An arginine, set on a helix among lysines, a glutamate and aliphatic side chains, marked the site addressed by a nanobody on the phosphonate ABC transporter ATP-binding protein from Bacteroidia. All structures and binding outcomes described here were computed rather than measured.

Target sequence: MIHTRNIQKVYQRGEHARQALQNINIDIEEGEYVVVSGPSGSGKTTLLGLLSLVDVPSGGEIYFKGTEVAHMSESRRNKLRRKHIAVVFEHIHLIDELTVFENIEMPLLYISYSRKKRRRIVEELMERFRLTHLRRQYPGRLDDFIQQKIALARACSSSPDVIFADEPTGRLNSTESDEFLDLFRELNEAGQTIVMATHSSDAARHGQRIIPLYDGHVVSRVTEPG

Starting nanobody: AVQLQASGGGFVQPGGSLRLSCAASGFTDSLDVMGWFRQAPGKEREFVSAIYLSDGSTYYADSVKGRFTISRDNSKNTVYLQMNSLRAEDTATYYCAAGLFKWGPRPKGYSYWGQGTQVTVSS

Structure prediction before any mutation:
Amino acid sequence: MIHTRNIQKVYQRGEHARQALQNINIDIEEGEYVVVSGPSGSGKTTLLGLLSLVDVPSGGEIYFKGTEVAHMSESRRNKLRRKHIAVVFEHIHLIDELTVFENIEMPLLYISYSRKKRRRIVEELMERFRLTHLRRQYPGRLDDFIQQKIALARACSSSPDVIFADEPTGRLNSTESDEFLDLFRELNEAGQTIVMATHSSDAARHGQRIIPLYDGHVVSRVTEPG
Amino acid sequence: AVQLQASGGGFVQPGGSLRLSCAASGFTDSLDVMGWFRQAPGKEREFVSAIYLSDGSTYYADSVKGRFTISRDNSKNTVYLQMNSLRAEDTATYYCAAGLFKWGPRPKGYSYWGQGTQVTVSS
Repeated sequence: MIHTRNIQKVYQRGEHARQALQNINIDIEEGEYVVVSGPSGSGKTTLLGLLSLVDVPSGGEIYFKGTEVAHMSESRRNKLRRKHIAVVFEHIHLIDELTVFENIEMPLLYISYSRKKRRRIVEELMERFRLTHLRRQYPGRLDDFIQQKIALARACSSSPDVIFADEPTGRLNSTESDEFLDLFRELNEAGQTIVMATHSSDAARHGQRIIPLYDGHVVSRVTEPG
Repeated sequence: AVQLQASGGGFVQPGGSLRLSCAASGFTDSLDVMGWFRQAPGKEREFVSAIYLSDGSTYYADSVKGRFTISRDNSKNTVYLQMNSLRAEDTATYYCAAGLFKWGPRPKGYSYWGQGTQVTVSS
């Protein structure tokens, strides 16, 4: 699904350059649950930004479903993101003026689906994430755990080829984190490709494969078959 | 709800052919994928083939690639599995399945299941 060739990312500030990523070569296949693990400052968020097509690399190539995407226009990358990619962030970005149902429905409004089809998709997701009883509630009245479940349901609604998650349990306590990561496991068991970035070793154990990242480099690690 | 009706199974000699049909009824406009799974006695249910209804993309298990072809009749909400060059190991109950999401070859990704149709390949 996603393949990189010699990816690098350099941030320029005046006459100074900071190499955030160097020589990144990774492969992510359909249906995988991959964890990019590493300490703060290792480049995890930068890497997810490149793979999710939010940002562009300074050098190298990225292939998404066989198409090179790093050299595409911003307009073309935006179209690919909307159709194929969803992101769950540590900081929750729900619309407080919309109900739970309406927040989850938001990605579907960009697709030529009937109102009946959108309703069925959202209802299926709300049932799967145990949100049905909150349908008409507004996010601002709900705790962070429930809000993150709503954000995950929204991420699923457009049926993305891949879900990226950047520290998705960072605002949650240990019990909530385990329950939230069980939702990722269930989605992956249903066939969803997931790429999670985290510094938490507990969270990393939920993935099928770990890509350890240190100082902008992928470091070698023995991968156990799942 | 969606209801799936599978048909077209039977007995066939090795090297023969069969064509399975799966007709979907009910709220079918919400479906995004239809496909086929099979289960031999004493074995786990395994993926055979799927077609995504939005773009017509098709997928096959390695064990059937080149021998089986999945196709679709949009006007009848019907999916077909053409099975050629059949082998004894293709003997199984074949199940039609459908889902709302573009999830891969895993049974848990499919919300609706038909009754099976038996395919027996024997000399």

Residues were numbered sequentially along each chain, without an antibody scheme. In the starting model, the binder's CDR1 loop lay against target Lys116, Lys117 and Arg120, while CDR3 covered a surface including Ile121, Leu125 and Ala190. Each variant was built on and compared with the best design so far, the current lead.

## Variant 1: S54D and F101L

S54D with F101L left the predicted hold on the target looser than that of the starting design. Binder Ser54 in CDR2 had made no stable contact, whereas Phe101 in CDR3 had rested against target Ile121, Glu124 and Leu125. The variant could not be placed reliably, so its contacts offered no explanation, and it was dropped.

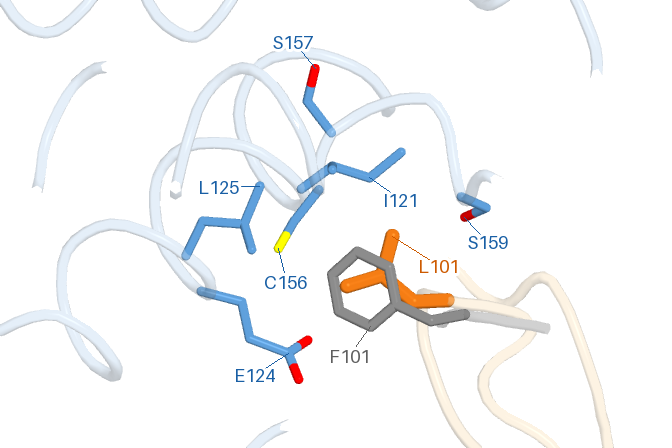
F101L, with the old side chain in gray, the new one in orange and target residues including Ile121, Glu124 and Leu125 in blue. These views use one predicted model apiece and draw its polar contacts as dashes; the description keeps to bonds found in a majority of the models.

## Variant 2: D32S and F101L

For the D32S and F101L variant, predicted affinity improved greatly. In CDR1, Asp32 had only grazed target Ser159, but Ser32 hydrogen-bonded to Lys117. Binder Leu101 settled against target Ile121, Leu125 and Ser157, a largely aliphatic patch suited to leucine. Binder Asp29 also gained a salt bridge to target Arg120, and binder Ser30 gained packing against Lys117 and a hydrogen bond to Arg120. This richer polar network may explain the gain, although neither mutation was tested alone. The variant became the current lead.

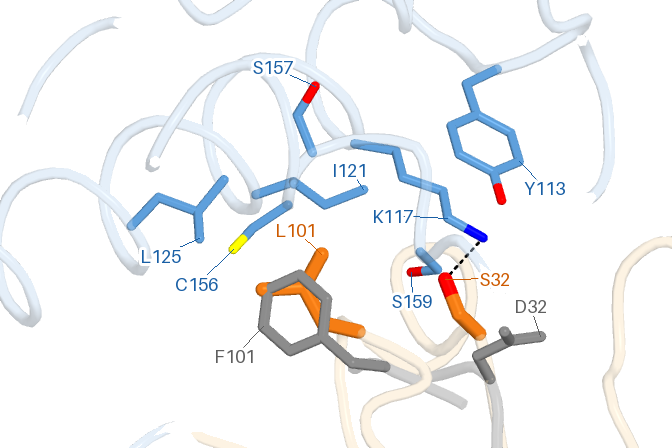
F101L and D32S beside target Lys117, Ile121, Leu125 and Ser157.

## Variant 3: F27L and P105D

F27L with P105D gave a binder predicted to be far looser than the current lead. Phe27 in CDR1 had leaned on target Arg120, and Pro105 in CDR3 had brushed Glu30 and Gly191. No dependable model of the complex emerged. Losing an aromatic face against arginine, or replacing a rigid proline with an acid near glutamate, could have been responsible.

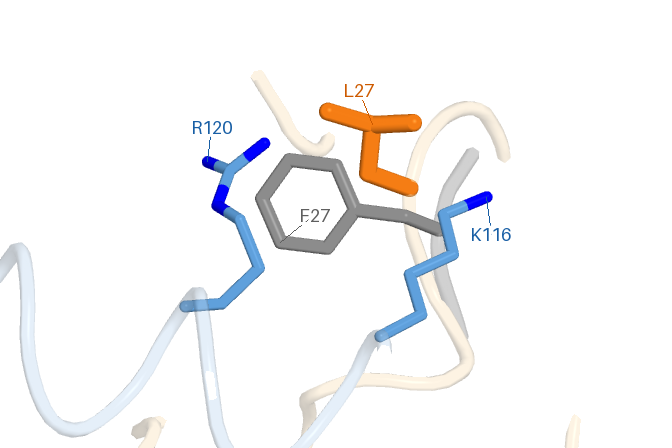
F27L beside target Lys116 and Arg120.

## Variant 4: F27Y and L31K

With F27Y and L31K in place, both in CDR1, modelled binding was much weaker than for the current lead. Binder Phe27 had contacted target Arg120, and Leu31 had made a backbone hydrogen bond to Lys117. The new contacts were uncertain, but an added lysine may have been repelled by this basic stretch.

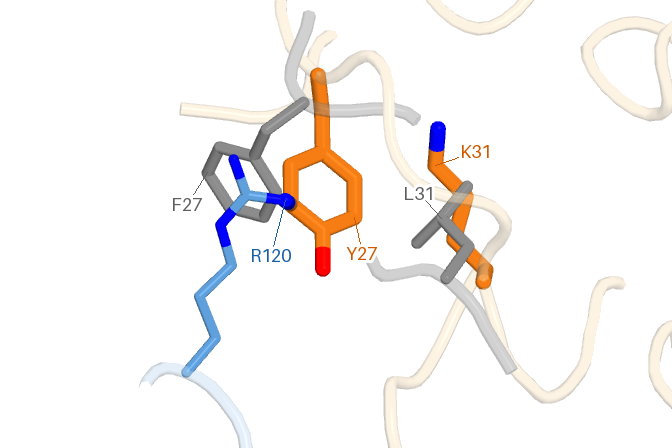
F27Y and L31K, shown with target Arg120.

## Variant 5: D55Y and G109R

Predicted binding with D55Y and G109R went down sharply. Asp55 in CDR2 had formed a salt bridge with target Lys83, and Gly109 in CDR3 had skimmed Ala190. The variant had no well-defined placement. Tyrosine could not supply that charge pair, and arginine may have crowded the space occupied by glycine.

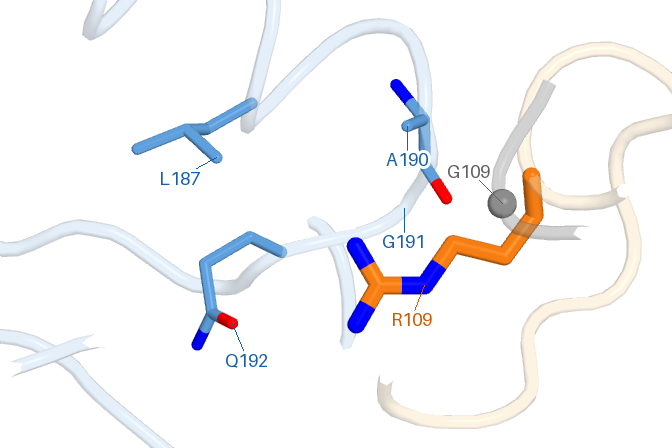
G109R near target Leu187, Ala190, Gly191 and Gln192.

## Variant 6: Y59F and L100F

Y59F with L100F left the computed hold far looser than that of the current lead. Tyr59 in CDR2 had scarcely met target Lys65, while Leu100 in CDR3 had nestled against Arg120 and Glu124. A rigid ring may have fitted poorly against that helix, though no trustworthy structure was available to check this.

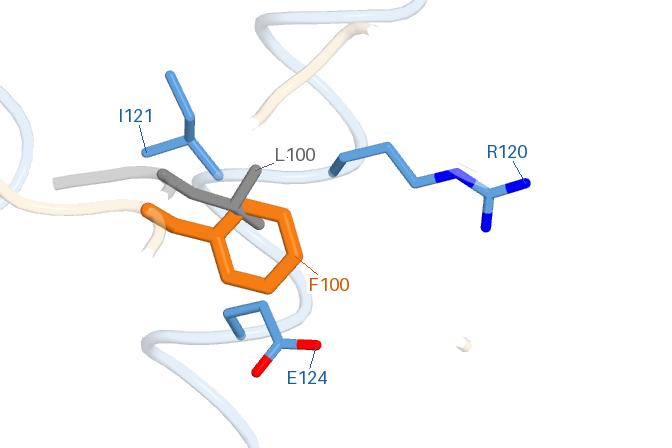
L100F beside target Arg120, Ile121 and Glu124.

## Variant 7: S54D and K102H

For the S54D and K102H variant, predicted affinity improved. Binder Ser54 had only grazed target Tyr113; Asp54 packed against it, hydrogen-bonded to it and formed a salt bridge with Lys117. In CDR3, His102 preserved the lysine's packing and backbone hydrogen bond with target Ser159. The new contacts offered a plausible explanation, but S54D had also been part of the weaker first variant, suggesting that context mattered. Both mutations were carried forward.

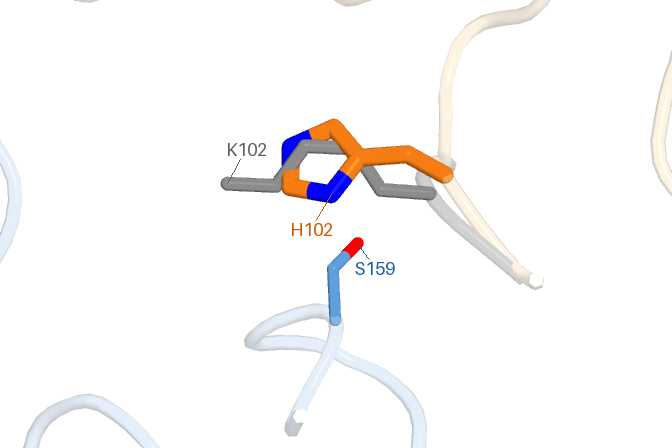
K102H beside target Ser159.

## Variant 8: D54N and R106G

D54N with R106G yielded a binder expected to be looser than the current lead. Binder Asn54 kept the hydrogen bond to target Tyr113 but lost the packing there and the Lys117 salt bridge. In CDR3, the packing of Arg106 against target Ala190 and Gly191 gave way to a hydrogen bond between the Gly106 and Ala190 backbones. Binder Lys108 also stopped packing against target Glu189. Any of these losses could have contributed.

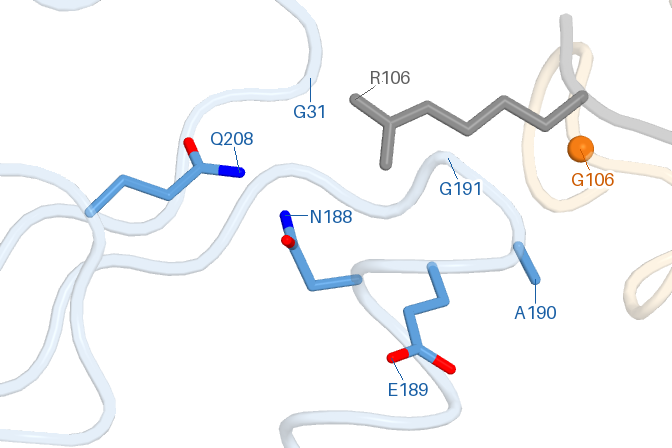
R106G near target Asn188, Glu189, Ala190 and Gly191.

## Variant 9: H102N and K108I

With H102N and K108I in CDR3, predicted binding was much weaker than for the current lead. Binder His102 had engaged target Ser159, and Lys108 had lain along Glu189 and Ala190, pairing with the glutamate's charge. The new arrangement was unresolved, but isoleucine's inability to form that salt bridge was a plausible cost.

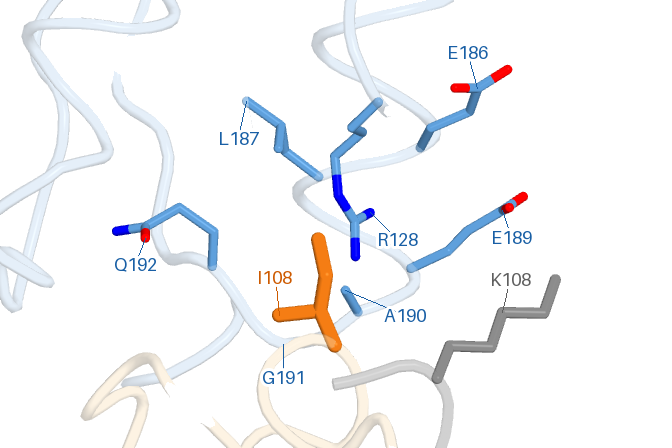
K108I, laid onto the earlier design's pose, near target Glu186, Glu189 and Ala190.

## Variant 10: S32W and L101I

Modelled binding with S32W and L101I fell steeply. Binder Ser32 had hydrogen-bonded to target Lys117, and Leu101 had fitted against Ile121, Leu125 and Ser157. No reliable complex was obtained. Tryptophan may have been too bulky for the serine's place, or isoleucine's branch near the backbone may have spoiled the aliphatic fit.

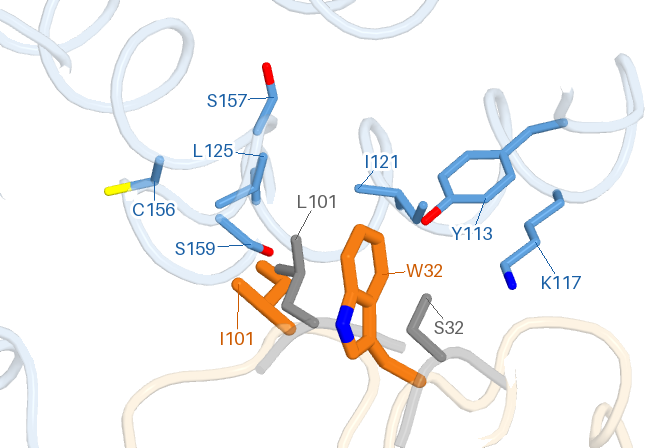
L101I and S32W beside target Lys117, Ile121, Leu125 and Ser157.

## Variant 11: S32N and D54S

S32N with D54S left the predicted hold far looser than that of the current lead. Binder Ser32 and Asp54 had both engaged target Lys117, and Asp54 had also contacted Tyr113; their replacements could not be located with confidence. Because Ser54 had been tolerated in the second variant, the larger side chain at position 32 was the likelier cause.

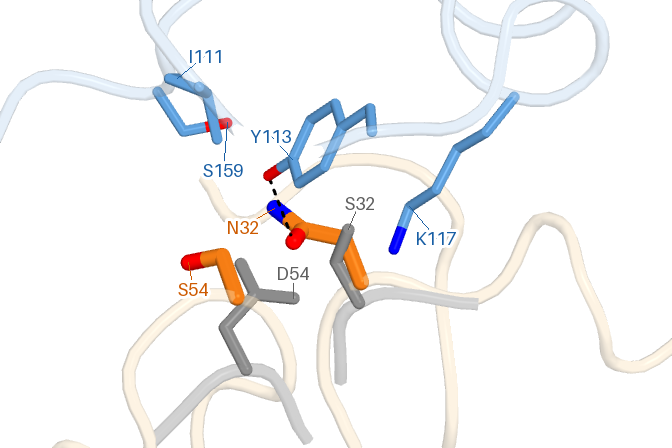
S32N and D54S near target Tyr113, Lys117 and Ser159.

## Variant 12: S30D and S111T

For the S30D and S111T variant, computed affinity declined greatly. In CDR1, Asp30 gained packing and a salt bridge with target Arg120, but gave up serine's hydrogen bond to it and packing against Lys117. In CDR3, Thr111 retained the hydrogen bond to target Glu124. Binder Phe27 and Leu101 lost their packing against Arg120 and Ser157, respectively, suggesting that a disturbed fit outweighed the added charge pair.

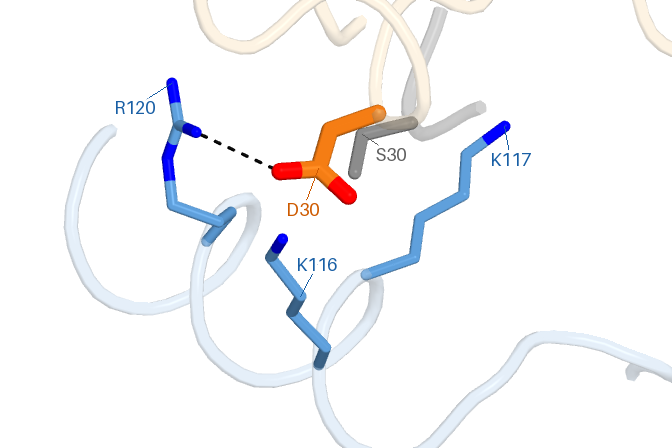
S30D beside target Lys116, Lys117 and Arg120.

## Variant 13: D55Y and W103M

D55Y with W103M produced a binder predicted to be looser than the current lead. Binder Asp55 had made only glancing contact with target Lys83, and Tyr55 found no lasting partner. Trp103 in CDR3 had spanned target Leu125, Arg128, Cys156, Leu187 and Ala190, with a main-chain hydrogen bond to Gln192. Met103 only skimmed this pocket, probably because it lacked the broad ring needed to fill it.

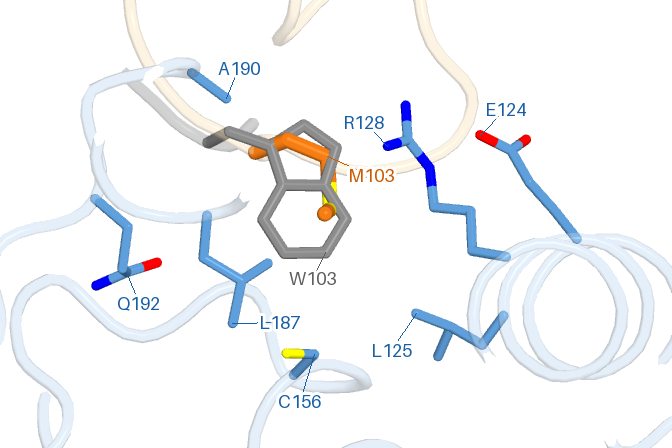
W103M among target Leu125, Arg128, Cys156, Leu187 and Ala190.

## Variant 14: F27W and H102K

With F27W and H102K in place, predicted binding was stronger than for the current lead. Binder Trp27 rested on target Arg120 as phenylalanine had, and the restored Lys102 kept the same contacts with Ser159. Binder Asp54 lost its interactions with target Tyr113 and Lys117, so the contacts did not explain the gain, although a larger ring might cover arginine better. Both mutations were kept.

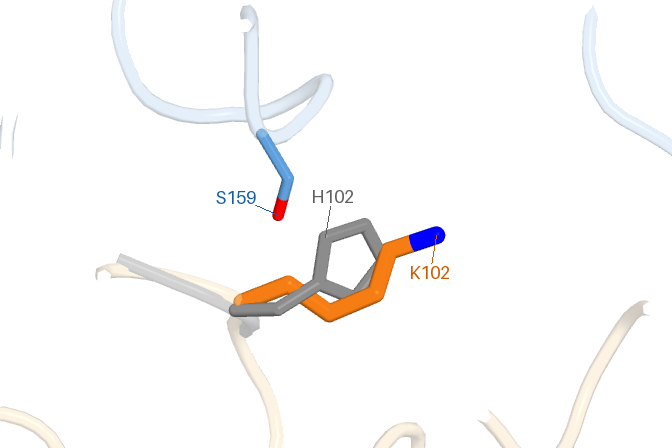
H102K beside target Ser159.

## Variant 15: S30Y and K108Y

Predicted binding with S30Y and K108Y dropped sharply. Binder Ser30 had contacted target Lys117 and hydrogen-bonded to Arg120, while Lys108 had lain against Ala190 and formed a salt bridge with Glu189. The variant's position on the target was uncertain; crowding in CDR1 and the missing charge in CDR3 were both possible causes.

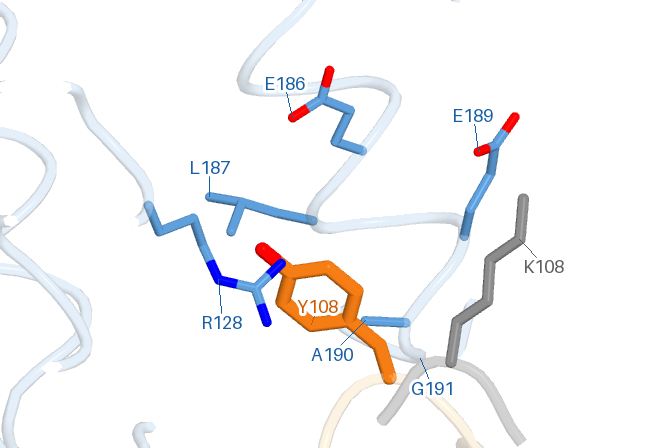
K108Y, laid onto the earlier design's pose, near target Glu186, Glu189 and Ala190.

## Final design and target preferences

Variant 14 was the best overall. It differed from the start by F27W, D32S, S54D and F101L, and was predicted to bind far more strongly, through a confidently modelled interface.

Final nanobody: AVQLQASGGGFVQPGGSLRLSCAASGWTDSLSVMGWFRQAPGKEREFVSAIYLDDGSTYYADSVKGRFTISRDNSKNTVYLQMNSLRAEDTATYYCAAGLLKWGPRPKGYSYWGQGTQVTVSS

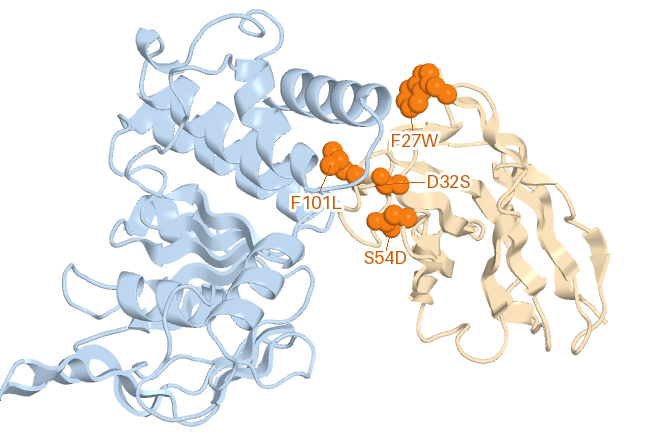
The final complex, with the target in pale blue, the binder in pale orange and side chains that differ from the start as orange spheres.

The predictions favored a CDR1 fitted around target Lys117 and Arg120: an aromatic ring at binder position 27, aspartate at 29, small polar serines at 30 and 32, and a backbone hydrogen bond from Leu31. In CDR3, they favored leucines at 100 and 101 against the same helix, and tryptophan at 103 in the pocket around target Leu125 and Leu187. At the edges, binder Arg106 met the target's Asn188 backbone, Lys108 paired with Glu189, and Ser111 hydrogen-bonded to Glu124. Binder position 102 held target Ser159 with either lysine or histidine, while the contacts of binder Asp54 depended on context.

Because mutations came in pairs, individual preferences remained inferences. With that caveat, the predictions argued against larger side chains at binder positions 30, 32 and 109, a positive charge at 31, reshaping either CDR3 leucine, shrinking Trp103, and removing the basic side chains at 106 and 108.